# Designing a minibinder for a Gordonia DUF3168 protein

The target is a DUF3168 domain-containing protein from Gordonia.

Target sequence: MTAVNPYDVIMAMAQRAHDLGLVCYRPTPDIPAVPDLPLVVFGQLPDPPVRAVSVNLYNVAPEKDDSLQTANPLIYAQWRFREPGDDGGLAVNARTHAFFEAMHSETPGPWPGGVSPLWCLRTVVGETQLDNGAWSKPDSYEIRYNPGE

Starting binder: SPIEYQMRMIAFIEALFEAIANGEDAFAVKEAFGMSEEEFEEQLIFLIHNSLPEYAEQVKAVREELRRRYGQ

Co-folded model of the target and the binder:
């Protein structure tokens, strides 16, 4: 069994957010769609502006080198929420705040799939942006996790 | 894999809306992605709820045609 890698972490975070009723995460086709929740995608948001949230792993920082041992990795994930509609950004700000309240924690507890976050913190509050009739907000989360073994 | 399925769902959404925009057959997209009529309708309902009104109306038209072809 291999240690947890950064992609396992962002998938577990998505599953956790789904279990909390914050997003629609469908890792397999047998998981039903949840209307009115943003669809989790990895990579770029789809065109046209469907209600969605893109999750992008954009940095993996090892702990300070202890020479020969694997440290608890520190990763950064951008969660860019998008809400369609001409409401001045109200829905996307409400959505990102709800996500923050549930996920921002110095003691997040275990995540699905055997992932053990030591903390999960929103470290960047992104600018709320309008593009083509949809509002998006790219908040960044810092996750330190125990890779196991 | 979850990533492969998520990428496939993105590709489906984009292909569906592209077909609608170009006046092409949305049911060709259903067949290209190997979806059952139940899976296709579930995706159409999701998109109706999760899209801007203009796009939601386009998807509603496809759903009505689906029910005409396969309803009852």
């Amino acid at each position: 069994m291999t240690a947890v890698n950064p992609y396992d972490v962002i998938m577990a975070m998505a599953q956790r957010a789904h279990d909390l009723g914050l997003v629609c995460y469908r890792p397999t086709p047998d998981i039903p769609a949840v209307p009115d929740l943003p669809l989790v995608v990895f990579g770029q948001l789809p065109d046209p502006p469907v209600r969605a949230v893109s999750v992008n792993l954009y940095n993996v920082a090892p702990e300070k080198d202890d020479s020969l041992q694997t440290a608890n990795p520190l990763i950064y994930a951008q969660w860019r929420f998008r809400e369609p509609g001409d409401d001045g950004g109200l829905a996307v700000n409400a959505r990102t705040h709800a996500f923050f309240e549930a996920m921002h924690s110095e003691t997040p507890g275990p995540w699905p799939g055997g992932v053990s976050p030591l903390w999960c913190l929103r470290t960047v509050v992104g600018e709320t942006q309008l593009d083509n009739g949809a509002w998006s907000k790219p908040d960044s989360y810092e996750i330190r996790y125990n890779p196991g073994e | 894999s979850p990533i492969e399925y998520q990428m496939r769902m993105i590709a489906f959404i984009e292909a569906l809306f592209e077909a609608i925009a170009n006046g092409e057959d949305a049911f060709a997209v259903k067949e290209a992605f190997g979806m059952s009529e139940e899976e296709f309708e579930e995706q159409l309902i999701f998109l109706i709820h999760n899209s801007l009104p203009e796009y939601a109306e386009q998807v509603k038209a496809v759903r009505e045609e689906l029910r005409r072809r396969y309803g009852q």

All structures and binding outcomes here are computed, not measured in experiments.

## 1. Y5F/L52M

Binder Tyr5, in helix 1, lies against target Arg26, Thr28 and Pro29, while loop residue Leu52 touches target Pro84. Predicted binding is stronger, and this design becomes the parent, the running best on which trials build. Phe5 keeps the same partners without a hydroxyl, and Met52 also reaches target Pro49 and Gly133. That wider reach may help, but the two effects are not separated.

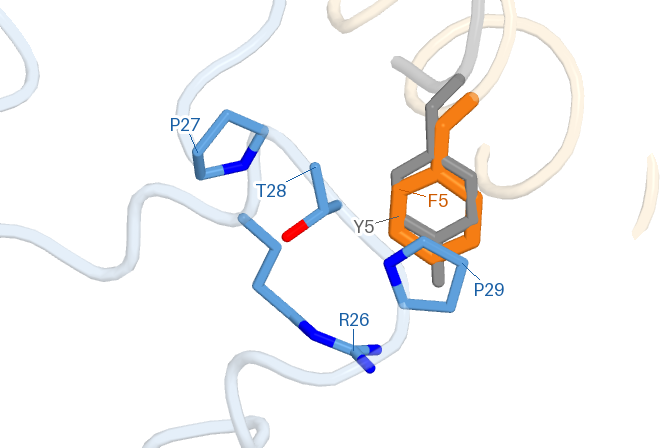
Y5F beside target Arg26, Pro27, Thr28 and Pro29, with the old side chain gray, the new one orange and the target blue. Dashes in these pictures mark polar contacts in a single prediction; a bond that most other predictions lack is treated as absent in the text.

## 2. I13L/I45F

Ile13 in helix 1 grazes target Leu39 and Val50, and Ile45 in helix 3 grazes target Pro35. Predicted binding is essentially unchanged, so the parent stays. Leu13 remains peripheral, while Phe45 settles against Pro35. Any gain may be offset by lost hydrogen bonds from binder Gln6 and Glu14 to the target backbone.

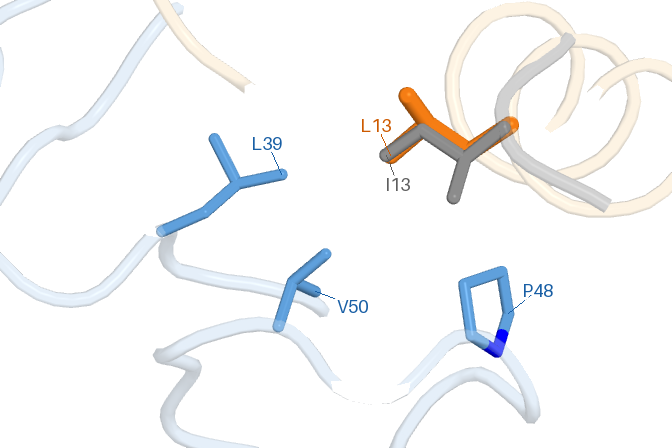
I13L with target Leu39, Pro48 and Val50.

## 3. Q6E/F17W

In helix 1, Gln6 touches target Tyr25 and Phe42 and hydrogen-bonds to the Val40 backbone, while Phe17 rests on target Pro48. The pair is predicted to impair binding and is dropped. Glu6 bonds to the Phe42 backbone instead, and Trp17 adds contact with target Asp47. A charge in the largely nonpolar site around binder position 6 may be costly.

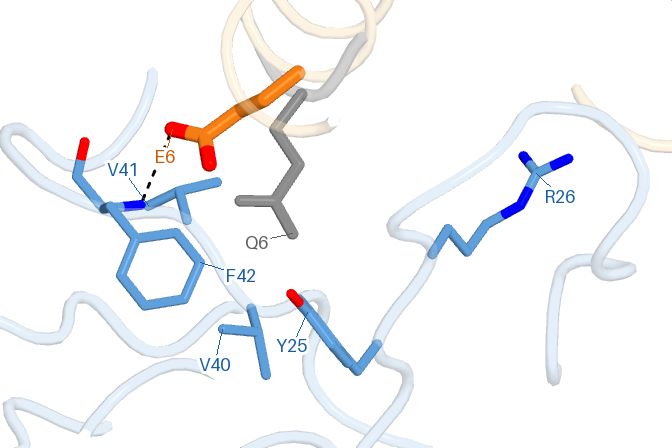
Q6E with target Tyr25, Arg26, Val40, Val41 and Phe42.

## 4. P2F/S51L

Pro2, at the start of helix 1, sits against target Met11 and Pro27; loop residue Ser51 brushes target Val50 and Pro84. Predicted binding is weaker, and the parent stands. Phe2 trades Met11 for target Tyr25 and Phe42, while Leu51 meets target Pro49 and Val50. Binder Ile3 loses its hold on Phe42, suggesting that the added bulk displaces existing packing.

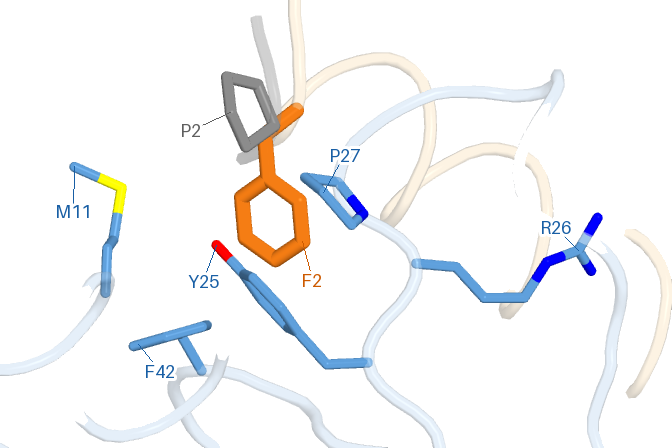
P2F with target Met11, Tyr25, Arg26, Pro27 and Phe42.

## 5. M52P/R63Y

Met52 contacts target Pro49, Pro84 and Gly133, whereas Arg63 in helix 4 has no lasting target contact. These mutations are predicted to improve binding, and both are carried forward. Pro52 keeps the two prolines as partners, and Tyr63 stays off the interface. The contacts do not explain the gain, though proline may stiffen the binder loop.

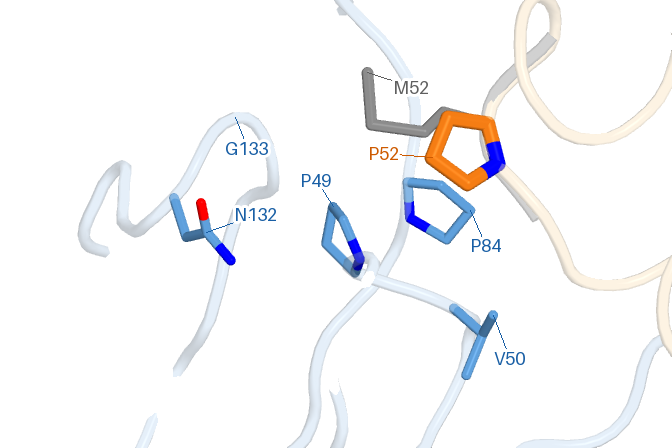
M52P with target Pro49, Val50, Pro84, Asn132 and Gly133.

## 6. E42M/L47Y

In helix 3, Glu42 forms a salt bridge with target Arg26, touches Ala33 and hydrogen-bonds to its backbone. Binder Leu47 skims target Val50. Predicted binding holds level, and the parent is kept. Met42 lies against target Pro32 and Ala33, and Tyr47 against Val50, so nonpolar packing may make up for the lost polar bonds.

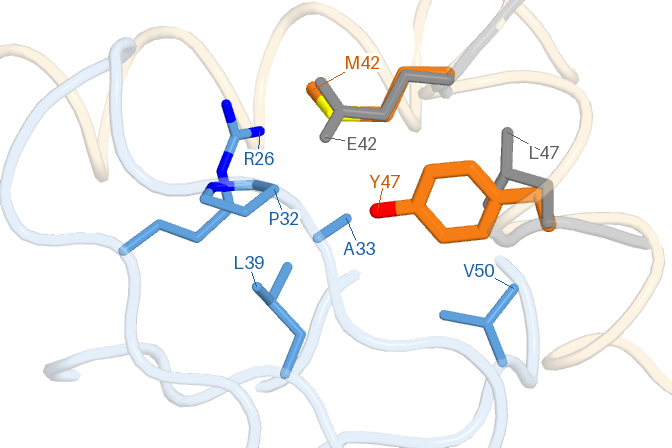
E42M/L47Y with target Arg26, Pro32, Ala33, Leu39 and Val50.

## 7. E42T/H49R

Glu42 engages target Arg26 and Ala33. Along the same helix, His49 touches target Pro35 and hydrogen-bonds to Asp36 and, through backbone, Arg51. Predicted binding is weaker, so neither mutation is kept. Arg49 retains those partners and forms a salt bridge with Asp36, but Thr42 has no persistent contact. Threonine may be too short to reach the target, and it also suits helices poorly.

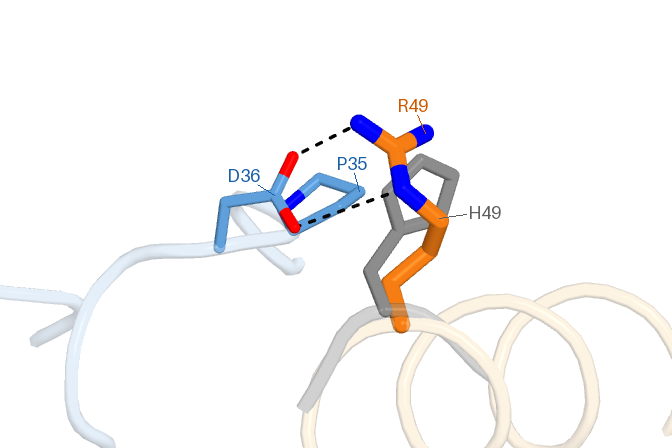
H49R with target Pro35 and Asp36.

## 8. I3T/F46I

Ile3 in helix 1 touches target Phe42, while Phe46 in helix 3 spans target Cys24, Ala33, Val34, Pro35 and Leu39. The changes are predicted to impair binding and are discarded. Thr3 shifts to target Pro27, bonding to its backbone. Ile46 keeps only Ala33 and Pro35, and binder Glu42 loses its polar bonds. The smaller side chain at 46 probably underfills a hydrophobic patch.

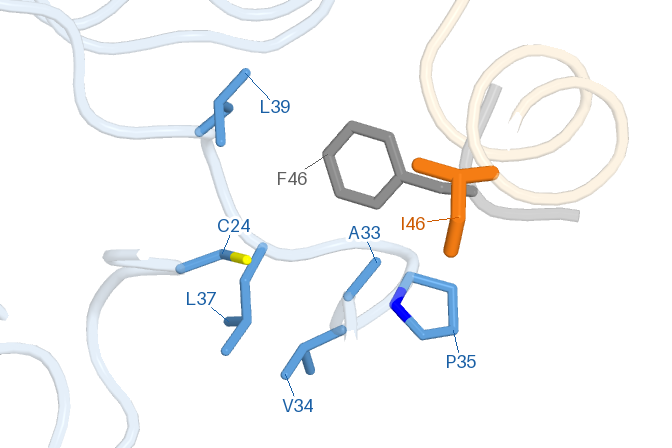
F46I with target Cys24, Ala33, Val34, Pro35, Leu37 and Leu39.

## 9. E14R/Y55W

Glu14 in helix 1 hydrogen-bonds to the backbone of target Asp47, and Tyr55 in helix 4 rests on target Pro48. Predicted binding is about the same, leaving the parent in place. Arg14 makes a salt bridge with Asp47, but Trp55 leaves Pro48 and only grazes target Pro49. The effects may cancel, or the salt bridge may be worth little.

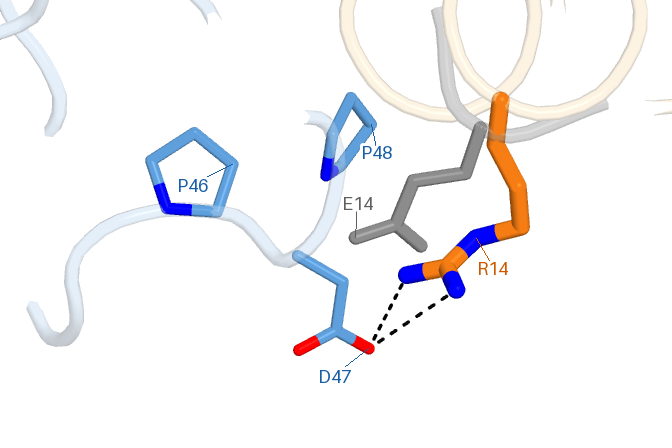
E14R with target Pro46, Asp47 and Pro48.

## 10. Q6N/I10V

Gln6 here touches target Val41 and Phe42 and bonds to the Phe42 backbone. Ile10, a helical turn away, also touches Val41. With both shortened, predicted binding is stronger, giving a new parent. Asn6 hydrogen-bonds to the backbone of both target Val40 and Phe42, and Val10 contacts Val41 and Pro46. The compact pair probably fits this target strand better, though neither mutation is tested alone.

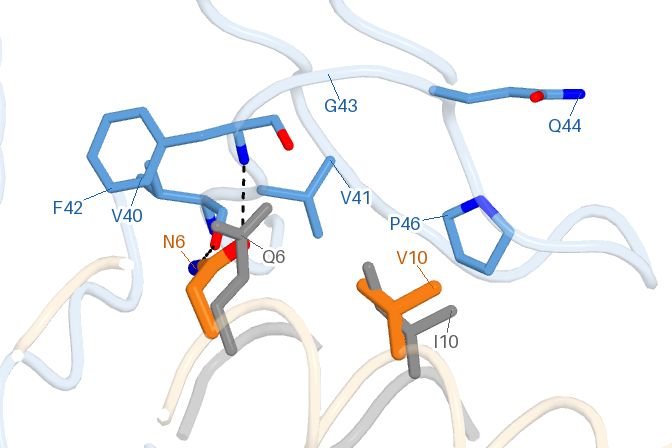
Q6N/I10V with target Val40, Val41, Phe42, Gly43, Gln44 and Pro46.

## 11. F5Y/N6Y

Phe5 lies on target Arg26, Thr28 and Pro29, and Asn6 bonds to the target backbone at Val40 and Phe42. Predicted binding is much weaker, and the parent remains. Tyr5 loses Thr28. Tyr6 spreads across target Tyr25 to Pro27 and Val40 to Phe42, bonding to the Arg26 backbone instead. Its ring may wedge the partners apart, since binder Met9 loses target Arg26 and binder His49 loses target Asp36.

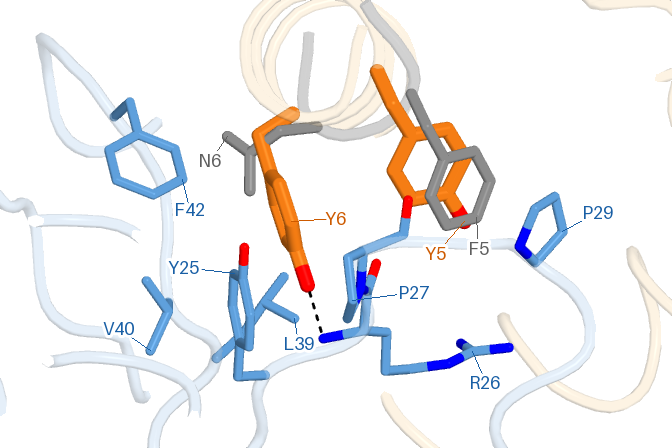
F5Y/N6Y with target Tyr25, Arg26, Pro27, Pro29, Leu39, Val40 and Phe42.

## 12. N6F/E14Y

Asn6 bonds to the target strand, while Glu14 touches target Pro46 and bonds to the Asp47 backbone. This combination is predicted to impair binding severely and is set aside. Tyr14 preserves those contacts and adds target Pro48. Phe6 meets target Tyr25, Arg26, Pro27 and Phe42 but cannot replace the asparagine's hydrogen bonds. As in trial 11, a ring at position 6 is the likely problem.

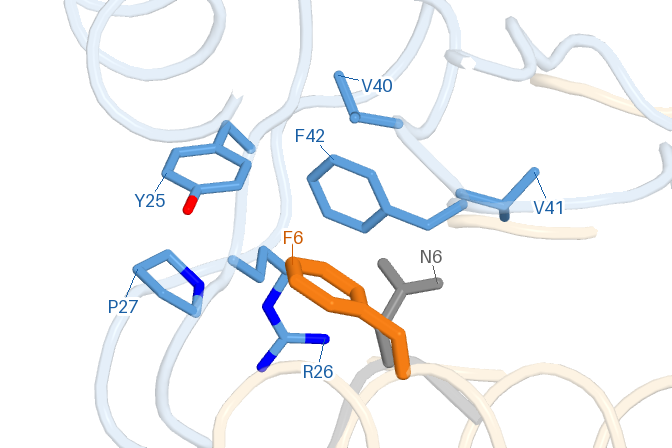
N6F with target Tyr25, Arg26, Pro27, Val40, Val41 and Phe42.

## 13. S1D/E14Q

Ser1, at the binder's N-terminus, has no regular partner, and Glu14 contacts target Pro46 and Asp47. Predicted binding hardly moves, so the parent is retained. Asp1 also stays clear of the target, and Gln14 reproduces the glutamate's contacts. A negative charge at 14 appears unnecessary.

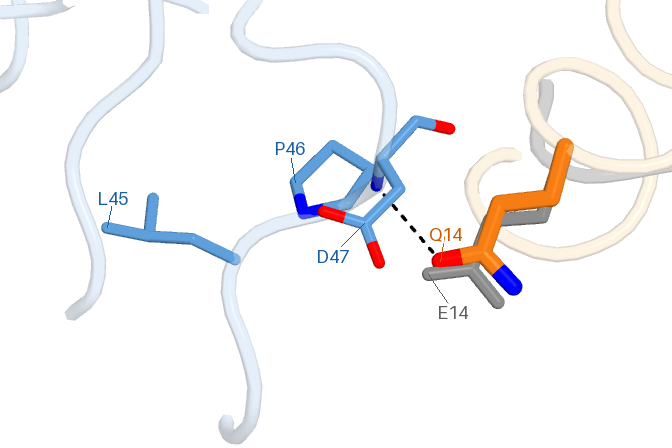
E14Q with target Leu45, Pro46 and Asp47.

## 14. E42W/L47V

In this parent, Glu42 touches target Pro32 and Ala33 and bonds to the Ala33 backbone; Leu47 brushes target Val50. Predicted binding is far weaker, and both mutations are dropped. Trp42 only skims Ala33, and Val47 remains marginal. Binder Phe46 loses target Pro35 and binder His49 loses target Asp36, suggesting that the bulky ring, perhaps along with helix-disfavoring valine, unseats helix 3.

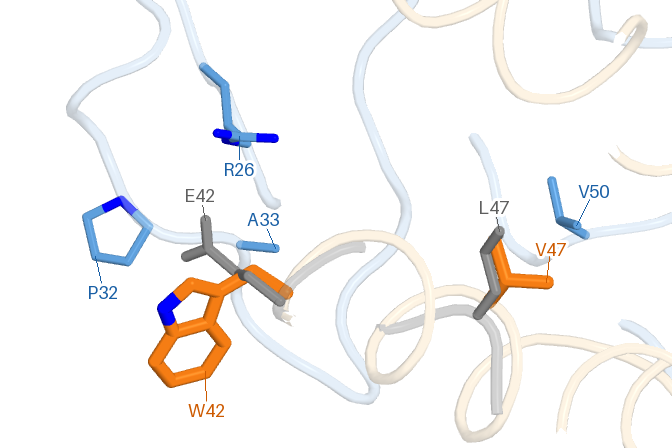
E42W/L47V with target Arg26, Pro32, Ala33 and Val50.

## 15. P2E/N6T

Pro2 rests on target Met11 and Pro27, and Asn6 bonds to target Val40 and Phe42. The mutations are predicted to impair binding and go no further. Glu2 keeps only Pro27, while Thr6 touches Phe42 without either backbone bond. Both losses could matter, and a small polar residue at 6 seems insufficient without the amide.

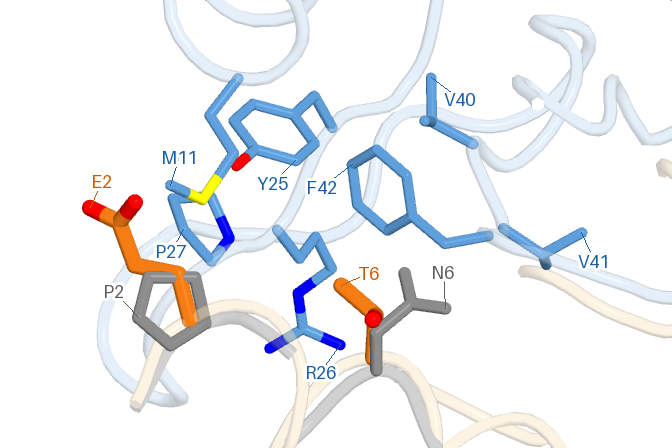
P2E/N6T with target Met11, Tyr25, Arg26, Pro27, Val40, Val41 and Phe42.

## 16. E14D/S51R

Glu14 contacts target Pro46 and Asp47, while Ser51 lightly touches target Val50 and Pro84. Predicted binding is much weaker, so the parent stays. Asp14 keeps the backbone bond but brings its charge close to Asp47. Binder Arg51 forms a salt bridge with target Asp36, yet sits near the target's own Arg51, and binder His49 loses its bond to Asp36. Repulsion at either site could outweigh the new bridge.

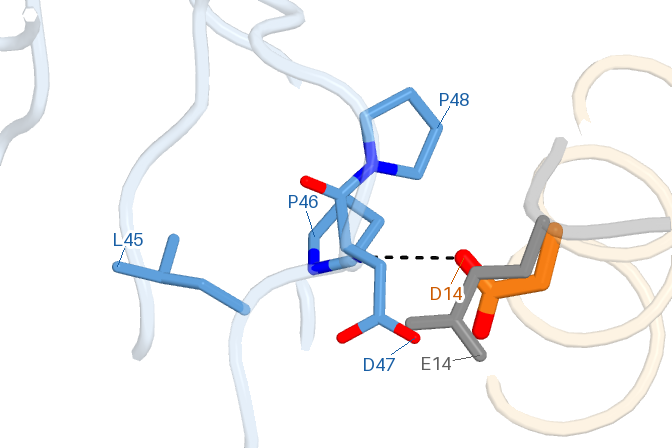
E14D with target Leu45, Pro46, Asp47 and Pro48.

## 17. I3T/E14P

Ile3 touches target Phe42, and Glu14 contacts target Pro46 and Asp47. Predicted binding shows no real change, and the parent is kept. Thr3 contacts target Met11 and Phe42, while Pro14 only grazes its neighbors on the target. Binder Asn6 exchanges its bond to Phe42 for a backbone bond with target Arg26. Positions 3 and 14 seem forgiving, which points toward F46I as the cause of the loss in trial 8.

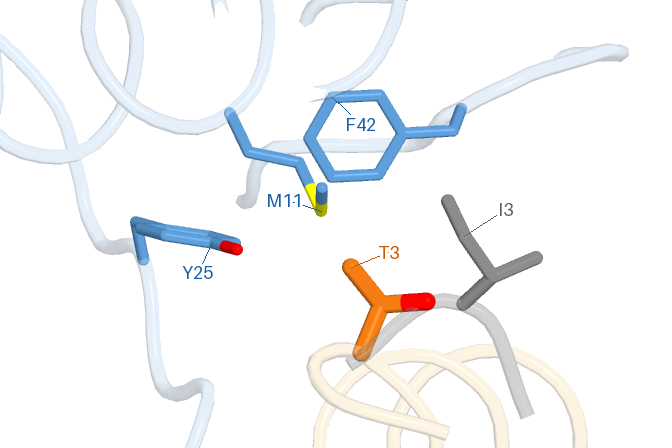
I3T with target Met11, Tyr25 and Phe42.

## The final design

The best design comes from trial 10 and carries Y5F/Q6N/I10V/L52P/R63Y relative to the start. Its predicted binding is much stronger than the starting binder's, and its interface is modelled with confidence.

Final binder: SPIEFNMRMVAFIEALFEAIANGEDAFAVKEAFGMSEEEFEEQLIFLIHNSPPEYAEQVKAVYEELRRRYGQ

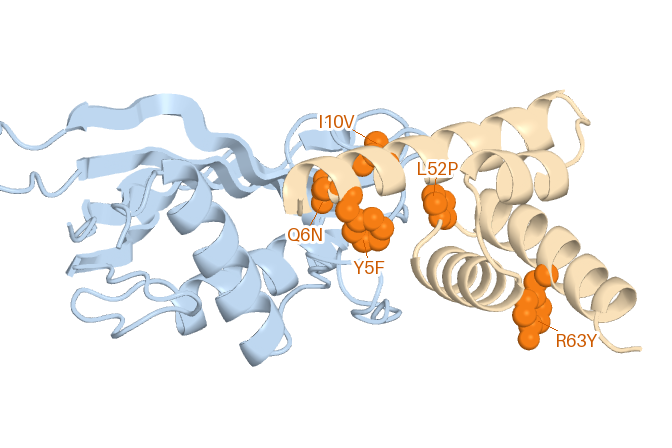
The final complex, with the target pale blue, the binder pale orange and the side chains that differ from the start as orange spheres.

## What the target wants

The predictions favor compact nonpolar packing on the target's proline-rich loops, anchored by hydrogen bonds to its backbone. On binder helix 1, they favor a small neutral amide, Asn6, against target Val40 and Phe42, together with Val10 on target Val41 and Pro46. Pro2 and Phe5 cover the target loop around Pro27, and Phe17 and helix 4's Tyr55 cover target Pro48.

On helix 3, they favor aromatic Phe46 in the patch around target Pro35 and Leu39, and a long, flexible glutamate or methionine at 42. Binder His49 bonds to target Asp36, a link missing in every severe predicted loss. Binder Asn50, never varied, bonds to the backbone of target Asp36, Leu37 and Arg51. Small Ser51 and rigid Pro52 suit the binder loop that follows.

Because mutations come in pairs, individual preferences are inferences. The predictions argue against rings, glutamate or threonine at binder position 6, replacing Pro2, shrinking Phe46, threonine or tryptophan at 42, and bulk at 51. Position 14 accepts varied side chains, but like charges near target Asp47 or Arg51 look risky, and no trial that adds a salt bridge improves predicted binding.